The target was the integrase arm-type DNA-binding domain-containing protein from Escherichia coli.

Target sequence: MSITRRLLTTAAVQKAKPADKDYDLPDGHGLTLSVRTSGKKIWRFRYQRPNSTARTNITLGYYPAVTLAAARTVHDEYLGLLAQGVNPKKLEQEAAEQEKKAIDSLFINV

Starting antibody Fv, numbered sequentially along each chain: VH: QVQLQQSGAELVKPGASVKLSCKASGYNFTYSTINWVRQRPEQGLEWIGWIYLQYSVTQYNEKFKGKATLTTDTSSSTAYMQLSRLTSEDSAVYFCARKERFSGLDYWGQGTLVTVSA VL: DIVMTQSPATLSVTPGDRVSLSCRASQSADQQLHWYQQKSHESPRLLIKYDSELESGIPSRFSGSGSGSDFTLSINSVEPEDVGVYYCQNYDYGRITFGAGTKLELK

This is the structural model for those sequences.
């Protein structure tokens, strides 16, 4: 059986306004839009780590640069990784290291 | 430039196995998968499965479990698909395609024709 | 799981026609649908991502719309080079499903 219905709509994401406190709008299965008092809208994925009872989260990106559909796509892939015992946070850390390494290399070669 | 270079055409007999390759270059592989897609003569596209080049983590279409095996060689940035126990039903063009983190299948290899003939 | 039904199976057109290609998902597939074009003897080409986002380098005559279970690819003025097969594609929990395709041909 597939995931239960997704809770957010494009309109809901667009119209979400900052409040006096940070708040979250869930989309399902650990995907949330975190709305900051500053007005930033942050896609987060909360999940249970492989082979552990501990929970963690990662930031998938920021709205509007990362749309609802884009966040859902990454979320779906990461649910697949978790099903095979791969921790998405480790992949995110490696990607960040590779991006920093590539950027540093570009400036050195200029 | 992103490139996906696939191995050449294969002519094989029923019951044999074949190993197809897809060499990736020109991008950061960490977030991306290589997806394999079958297209039989005058038929549509059938997704076979994907693999992360760096982690060898896979997911398969249930229809192809036992038929296709996806592997990688990280030193050569190459994804492989082995097709086992070939029959005439496996005669097709096999594509590899890149799935980037915030996109669909945005780059496709040229396809590899596999012909299974007695 | 999710079945993607495309209609019509074949669409015969004259250059300049405005056309619409339909893709229906068997379950709601909000904003995780992509469209591809495949010309004869070529690899597929990504046209539209996430229902309505035009891929870089794709002519503006192509557009995507829809949500939930009903999606449409539109070509506002068909050109002869648009002949080919158009596929919709759903992405759900790491799984990819293609529709059977709509063949666009000239009259």
């Amino acid at each position: 059986m597939s995931i239960t219905r997704r809770l957010l709509t494009t309109a809901a994401v667009q119209k979400a306004k900052p409040a006096d406190k940070d708040y979250d709008l869930p989309d399902g299965h650990g995907l949330t839009l975190s709305v900051r008092t500053s007005g930033k809208k942050i896609w987060r994925f909360r999940y249970q780590r492989p082979n552990s009872t501990a929970r963690t989260n990662i930031t998938l990106g920021y709205y509007p640069a990362v749309t609802l559909a884009a966040a859902r796509t990454v979320h779906d892939e990461y649910l697949g990784l978790l099903a095979q015992g791969v921790n998405p946070k480790k992949l995110e850390q490696e990607a960040a290291e590779q991006e920093k390494k590539a950027i540093d290399s570009l400036f050195i070669n200029v | 430039q992103v490139q996906l270079q696939q191995s050449g055409a294969e002519l094989v007999k029923p019951g044999a196995s074949v190993k197809l390759s897809c060499k990736a270059s020109g991008y950061n592989f960490t977030y991306s998968t290589i997806n394999w897609v079958r297209q039989r003569p005058e038929q549509g596209l059938e997704w076979i499965g994907w693999i992360y080049l760096q982690y060898s983590v896979t997911q398969y279409n249930e229809k192809f479990k036992g038929k296709a095996t996806l592997t990688t060689d990280t030193s050569s940035s190459t994804a492989y698909m082995q097709l086992s126990r070939l029959t005439s039903e496996d005669s097709a063009v096999y594509f590899c395609a890149r799935k980037e983190r915030f996109s669909g299948l945005d780059y496709w290899g040229q396809g590899t024709l596999v012909t299974v003939s007695a | 799981d999710i079945v993607m039904t495309q209609s019509p199976a074949t669409l015969s057109v004259t250059p300049g026609d405005r056309v619409s290609l339909s893709c229906r998902a068997s379950q709601s597939a909000d904003q995780q649908l992509h469209w591809y074009q495949q010309k004869s003897h070529e690899s597929p080409r990504l046209l539209i991502k996430y229902d309505s986002e035009l891929e870089s380098g794709i002519p503006s005559r192509f557009s995507g719309s829809g949500s939930g279970s009903d999606f449409t690819l539109s070509i506002n003025s068909v050109e002869p080079e648009d002949v080919g097969v158009y596929y919709c594609q759903n992405y759900d929990y790491g799984r990819i499903t293609f529709g059977a395709g709509t063949k666009l041909e000239l009259k």

All structures and changes in binding described here were computed, not measured.

The first mutant carried T58S in VH, and it ranked lower than the starting design. VH Thr58, in CDR-H2, had made a backbone hydrogen bond to target Gln84. Serine offers the same backbone groups, so that contact did not explain the drop, and the mutant could not be placed on the target reliably enough to learn more. Threonine stayed.

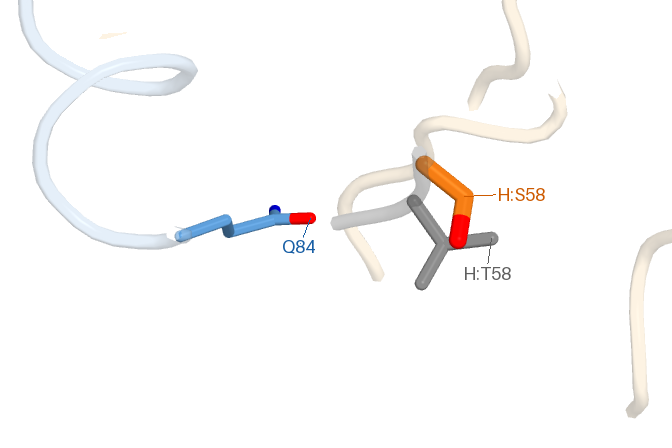
VH T58S near target Gln84, with the old side chain in gray, the new one in orange and the target residue in blue. Each close-up shows one of several predicted models, with close polar atoms joined by dashes; only those that persist from model to model count as bonds in the text.

With Y50V in VL, predicted binding was weaker than for the starting design. VL Tyr50, in CDR-L2, had rested against target Ala69, Ala70 and Thr73, a patch of small side chains on a helix. The modelled complex was too uncertain to show valine's contacts, but a short, branched side chain probably could not cover this patch as a broad ring did. The edit was dropped.

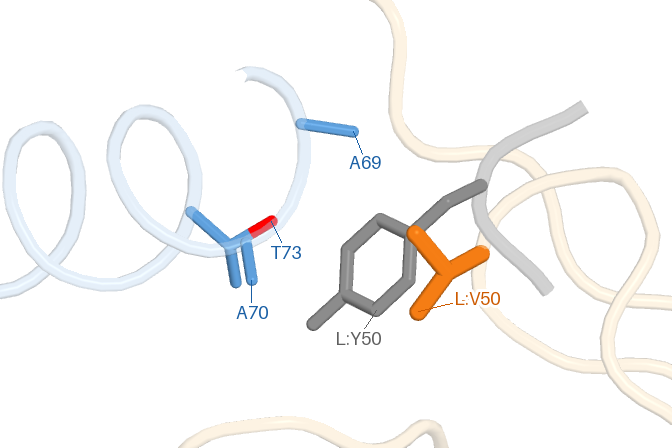
VL Y50V beside target Ala69, Ala70 and Thr73.

Y93Q in VL made a poorer predicted binder than the starting design. From CDR-L3, VL Tyr93 had hydrogen-bonded to target His29 and packed against target Leu79. Glutamine can form hydrogen bonds too, but offers a leucine much less nonpolar surface. That may have been the cost, although no dependable structure emerged to confirm it. Tyrosine was retained.

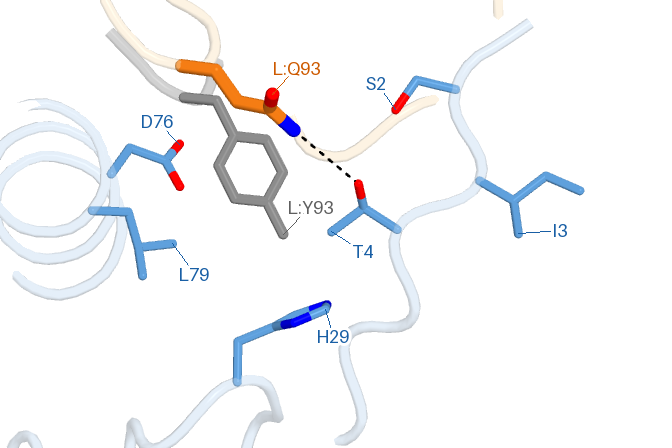
VL Y93Q with target Ser2, Ile3, Thr4, His29, Asp76 and Leu79.

The VL Y91F mutant ranked higher than the starting design. VL Tyr91, also in CDR-L3, had lain against target Thr73, Asp76 and Glu77, whereas phenylalanine only grazed Thr73 and Asp76. Nearby, VL Gly94 gained a backbone hydrogen bond to target Asp76. Removing the hydroxyl may have let the loop settle differently, so that the benefit appeared at a neighbor of the edited residue. This mutant became the best design so far.

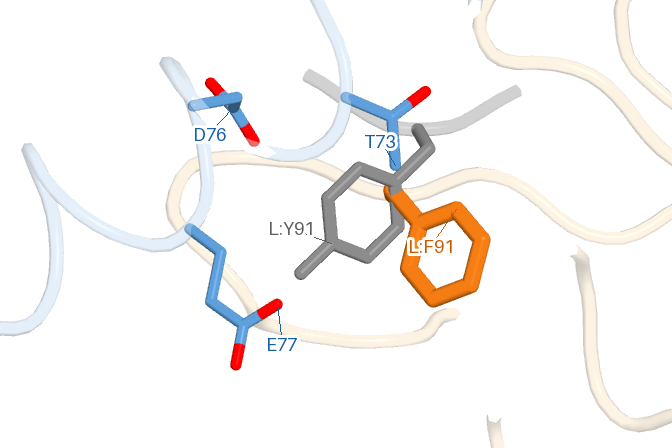
VL Y91F next to target Thr73, Asp76 and Glu77.

Added to that design, F102R in VH was expected to hurt binding badly. VH Phe102, in CDR-H3, had sat on a nonpolar surface formed by target Val66, Ala70 and Val74. Those side chains offer nothing to compensate a charge taken out of water, which probably made arginine a poor match. Its actual position could not be predicted with confidence, and the edit was discarded.

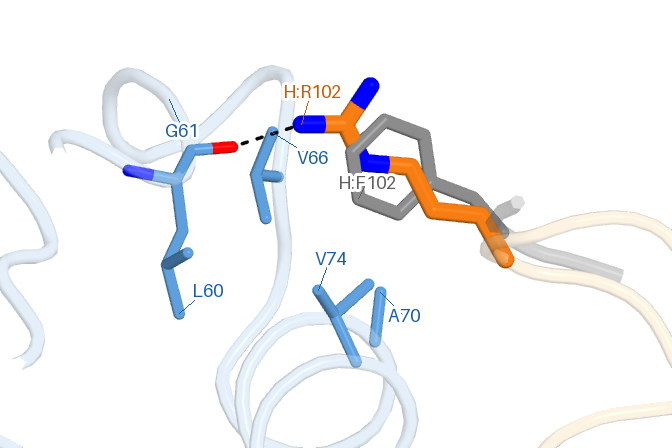
VH F102R among target Leu60, Gly61, Val66, Ala70 and Val74.

D30Y in VL made predicted binding far stronger than for the best design so far. VL Asp30, in CDR-L1, had only brushed target Arg6. Tyrosine packed against target Arg5 and Arg6 and hydrogen-bonded to the target backbone at Thr4 and Arg6. VL Asp92 and Tyr93 also came to rest on target Ser2, with Asp92 adding a hydrogen bond to it.

An aspartate might look like the natural partner for arginines, but this one had scarcely reached them. The longer aromatic side chain could lie along them and seemingly helped hold the target's N-terminal segment against VL. The best design so far now carried VL Y91F and D30Y.

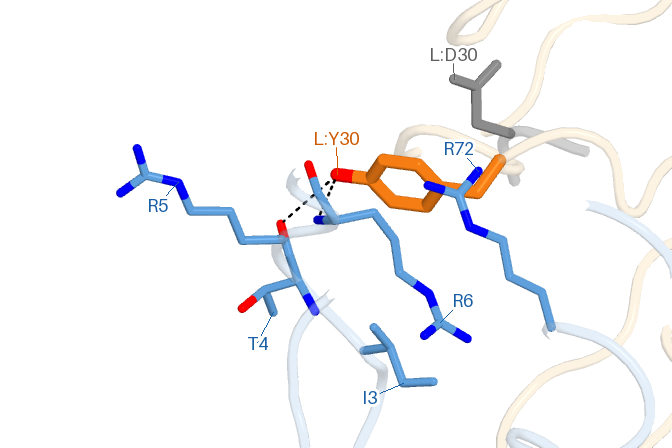
VL D30Y with target Ile3, Thr4, Arg5, Arg6 and Arg72.

VH F102R was tried again on this new background, and the mutant ranked far lower. It gave up the packing of VH Phe102 on target Val66, Ala70 and Val74, and once more no trustworthy complex resulted. The added VL contacts apparently could not make up for placing a charge on this hydrophobic patch. Phenylalanine remained.

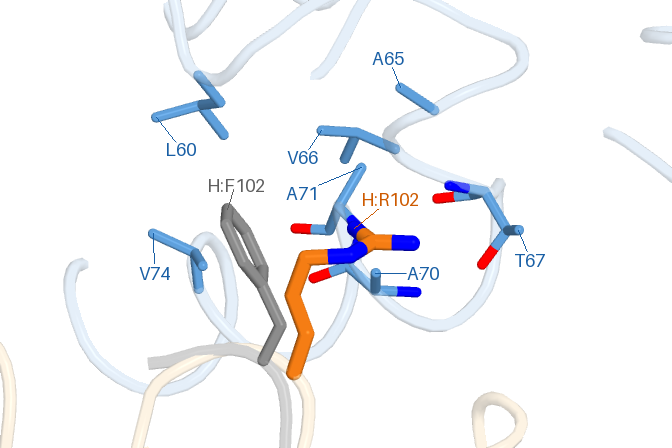
VH F102R, overlaid on the earlier design's pose, with target residues including Val66, Ala70 and Val74.

Q32H in VL left predicted binding about the same. VL Gln32, in CDR-L1, had hydrogen-bonded to target Thr73 and the backbone of Ala69 while leaning on Arg72 and Thr73. Histidine instead packed against target Ala69 and Arg72 and hydrogen-bonded to Arg72. Around it, VL Tyr50 gained contact with target Thr73 and VL Phe91 with target Asp76, while VL Gln31 lost contact with target Ala69. The exchanges appeared to cancel, and the edit was not carried forward.

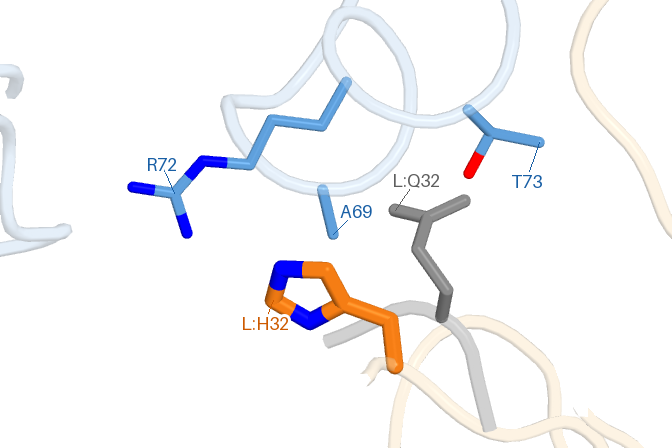
VL Q32H beside target Ala69, Arg72 and Thr73.

The next mutant combined W50K and Y52N in CDR-H2 of VH, and it ranked about level with the best design so far. VH Trp50 had made only glancing contact with target Glu77 and Leu81, and lysine there formed a salt bridge with Glu77. VH Tyr52 had hydrogen-bonded to that glutamate and packed against target Leu91, but asparagine found no lasting partner.

Meanwhile, VH Lys99 lost its own salt bridge with target Glu77, and the hydrogen bonds from VH Thr58 to target Gln84 and from VL Tyr30 to target Thr4 disappeared. The new salt bridge thus seemed to replace an existing one without adding to the interface. Neither edit was kept.

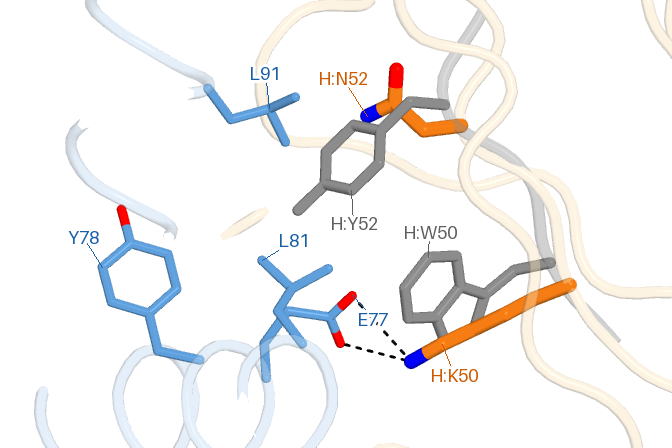
VH W50K and Y52N with target Glu77, Tyr78, Leu81 and Leu91.

Together, R101K in VH and Y30W in VL made the antibody less likely to bind, by the model. In CDR-H3, lysine preserved the packing of VH Arg101 on target Val74 and its salt bridge with target Glu92, but not its hydrogen bond to target Tyr78. VL Trp30 still lay against target Arg6, but lacked tyrosine's contact with Arg5 and its hydrogen bonds to the target backbone.

Elsewhere, VH Phe102 lost contact with target Ala70 and VL Asp92 lost its hydrogen bond to target Ser2, although VL Tyr50 picked up target Thr73. Both edits looked conservative, yet each shed hydrogen bonding. Their separate costs could not be told apart, and both were dropped.

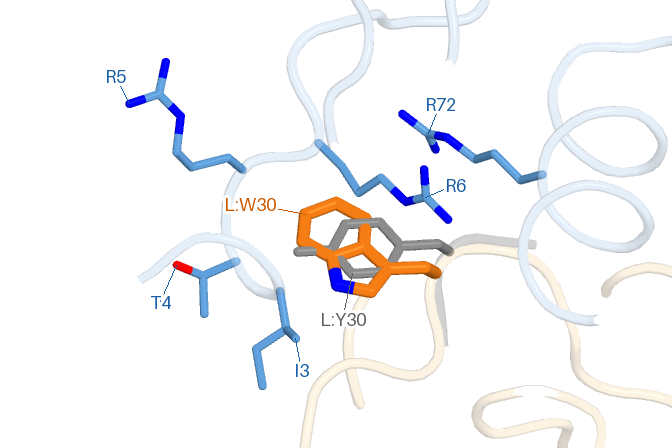
VL Y30W near target Ile3, Thr4, Arg5, Arg6 and Arg72.

Y50R in VL gave a much poorer predicted binder than the best design so far. In that design, VL Tyr50 covered target Ala69 and Ala70. No reliable placement was found for the mutant, but a flexible, charged side chain plausibly suited these alanines poorly. Taken with the valine result, this suggested a preference for a flat ring, and the edit was set aside.

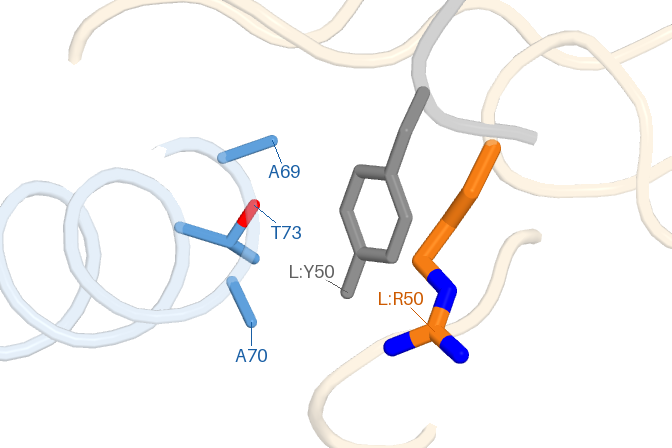
VL Y50R alongside target Ala69, Ala70 and Thr73.

When VL Y50R was paired with VL G94T, predicted binding was far weaker than for the best design so far. Besides removing the ring from target Ala69 and Ala70, this mutant altered the CDR-L3 glycine whose backbone bonded to target Asp76. Its contacts could not be resolved. Because Y50R alone had already caused a large drop, the result said little about threonine. Neither edit went forward.

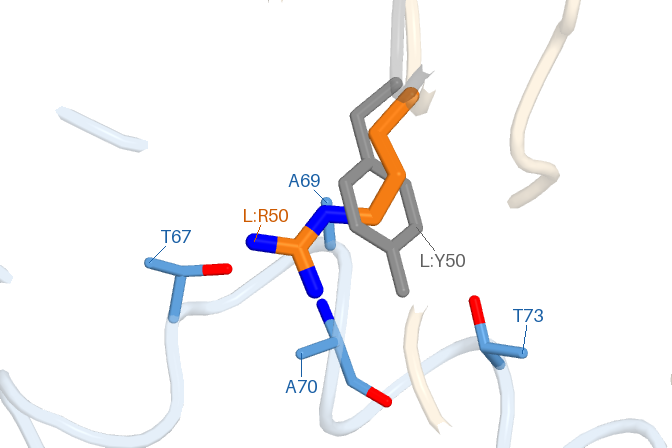
VL Y50R, superimposed on the earlier design's pose, with target Thr67, Ala69, Ala70 and Thr73.

The VH Y31N mutant ranked lower than the best design so far. VH Tyr31, in CDR-H1, had packed against Glu92 and Ala95 on a target helix, which the shorter asparagine hardly reached. Contacts shifted across VL as well: Tyr30 lost its hydrogen bond to target Thr4, Gln31 its packing on target Ala69, and Asp92 its packing on target Ser2. In return, VL Tyr50 reached target Thr73 and VL Tyr93 bonded to the backbone of target Met1. The drop could have come from the missing ring or from these distant shifts. Tyrosine stayed.

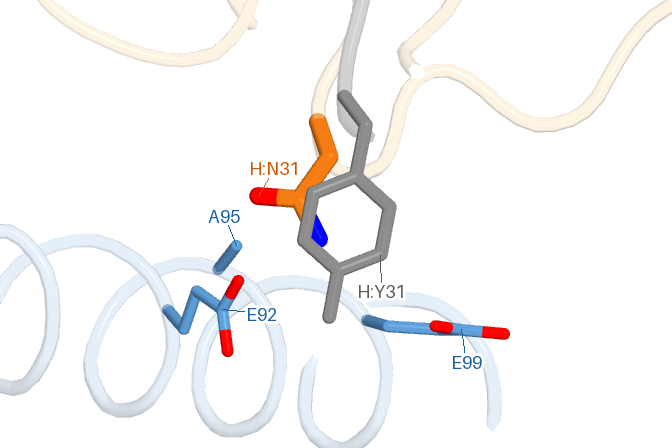
VH Y31N beside target Glu92, Ala95 and Glu99.

With D92V in VL, the antibody was far less likely to bind, by the model. VL Asp92, in CDR-L3, sat close to target Asp76, a pairing of like charges that might seem worth removing. However, it also packed against target Ser2 and hydrogen-bonded to it. Valine's side chain cannot form such a bond, and its branching may have disturbed the loop, though the mutant's structure was too uncertain to tell. Aspartate was retained.

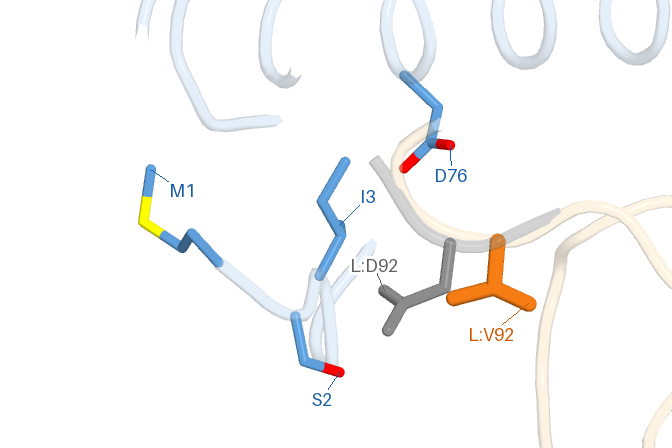
VL D92V with target Met1, Ser2, Ile3 and Asp76.

A mutant carrying G104P in VH and Y50F in VL was a better predicted binder than the best design so far. Neither glycine nor proline at VH position 104, in CDR-H3, made persistent contact with the target. VL Phe50 rested on target Ala69, where tyrosine had also covered Ala70. VH Gln59 gained packing on target Gln84, while VL Tyr30 lost its hydrogen bond to target Thr4 and VL Gln31 its contact with target Ala69.

These contacts did not readily explain the gain. Proline may have stiffened the loop, and phenylalanine preserved the ring that valine and arginine lacked, but neither edit was tested alone. Both were carried forward into the best design so far.

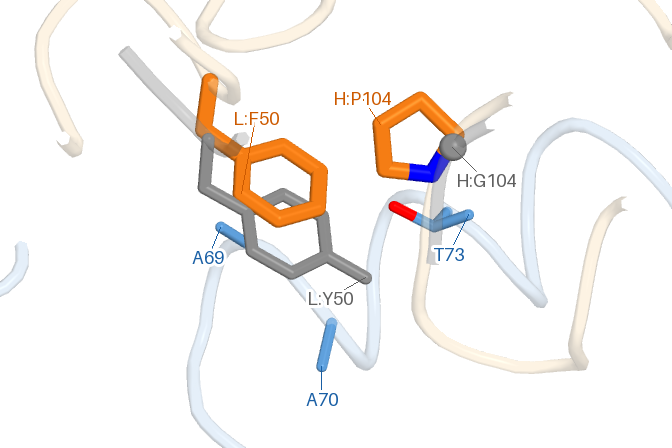
VL Y50F and VH G104P with target Ala69, Ala70 and Thr73.

On this background, VH Y31N was expected neither to help nor to hurt appreciably. Tyrosine's packing on target Glu92 and Ala95 gave way to faint contact with those residues and target Tyr78. This time, VH Tyr55 gained a hydrogen bond to the backbone of target Leu91, and VH Arg101 to that of target Leu60. These may have offset the lost packing, suggesting that the cost of this edit depended on the surrounding design. It was not adopted.

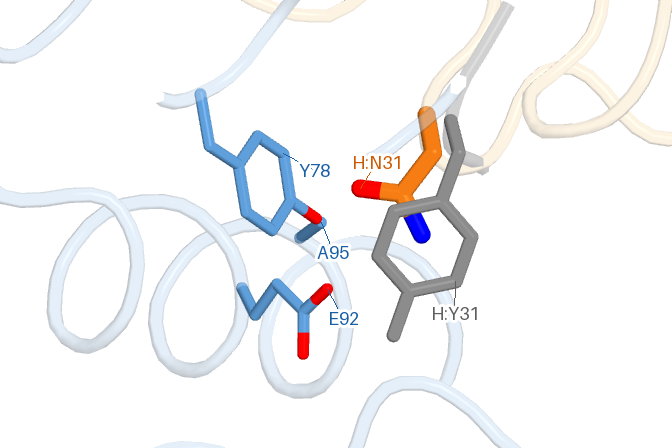
VH Y31N near target Tyr78, Glu92 and Ala95.

The best design overall carried D30Y, Y50F and Y91F in VL and G104P in VH. It ranked far higher than the starting design, and its interface was predicted with confidence.

Final design: VH: QVQLQQSGAELVKPGASVKLSCKASGYNFTYSTINWVRQRPEQGLEWIGWIYLQYSVTQYNEKFKGKATLTTDTSSSTAYMQLSRLTSEDSAVYFCARKERFSPLDYWGQGTLVTVSA VL: DIVMTQSPATLSVTPGDRVSLSCRASQSAYQQLHWYQQKSHESPRLLIKFDSELESGIPSRFSGSGSGSDFTLSINSVEPEDVGVYYCQNFDYGRITFGAGTKLELK

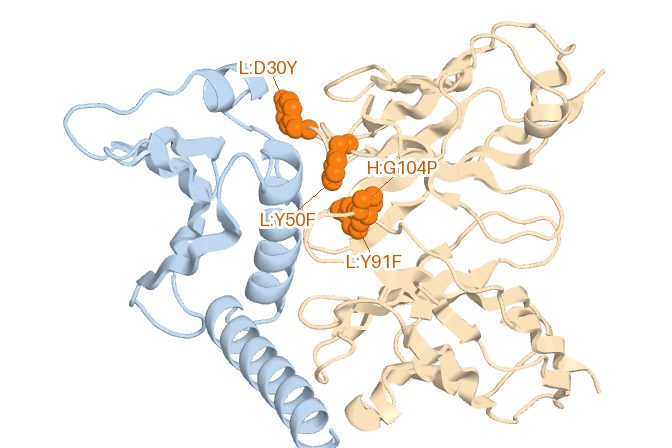
The whole final complex, with the target in pale blue, the antibody in pale orange and the side chains that differ from the start as orange spheres.

Against this target, the predictions favored aromatic side chains at several anchors. VH position 102 suited phenylalanine, over target Val66, Ala70 and Val74, and VL position 50 suited a ring beside target Ala69. Tyrosine at VL position 30 brought the largest predicted gain and, in the final design, packed against target Thr4 and Arg6. In VL CDR-L3, Asp92 and Tyr93 held the same N-terminal segment, Gly94 bonded through its backbone to target Asp76, and position 91 did better with phenylalanine than tyrosine.

The target's Glu77 and Glu92 were met by positive charges from VH Lys99 and Arg101, while VH Tyr52, Tyr55 and Val57 covered target Leu91. Threonine was favored over serine at VH position 58, whereas the value of VH Tyr31 varied with the background. An extra lysine near target Glu77, introduced as VH Tyr52 was removed, brought no net predicted gain. Above all, the predictions argued against putting arginine on the nonpolar patches, trading the rings at VL positions 50 and 93 for smaller side chains, and replacing VL Asp92 with a nonpolar residue such as valine, despite the like charge beside it.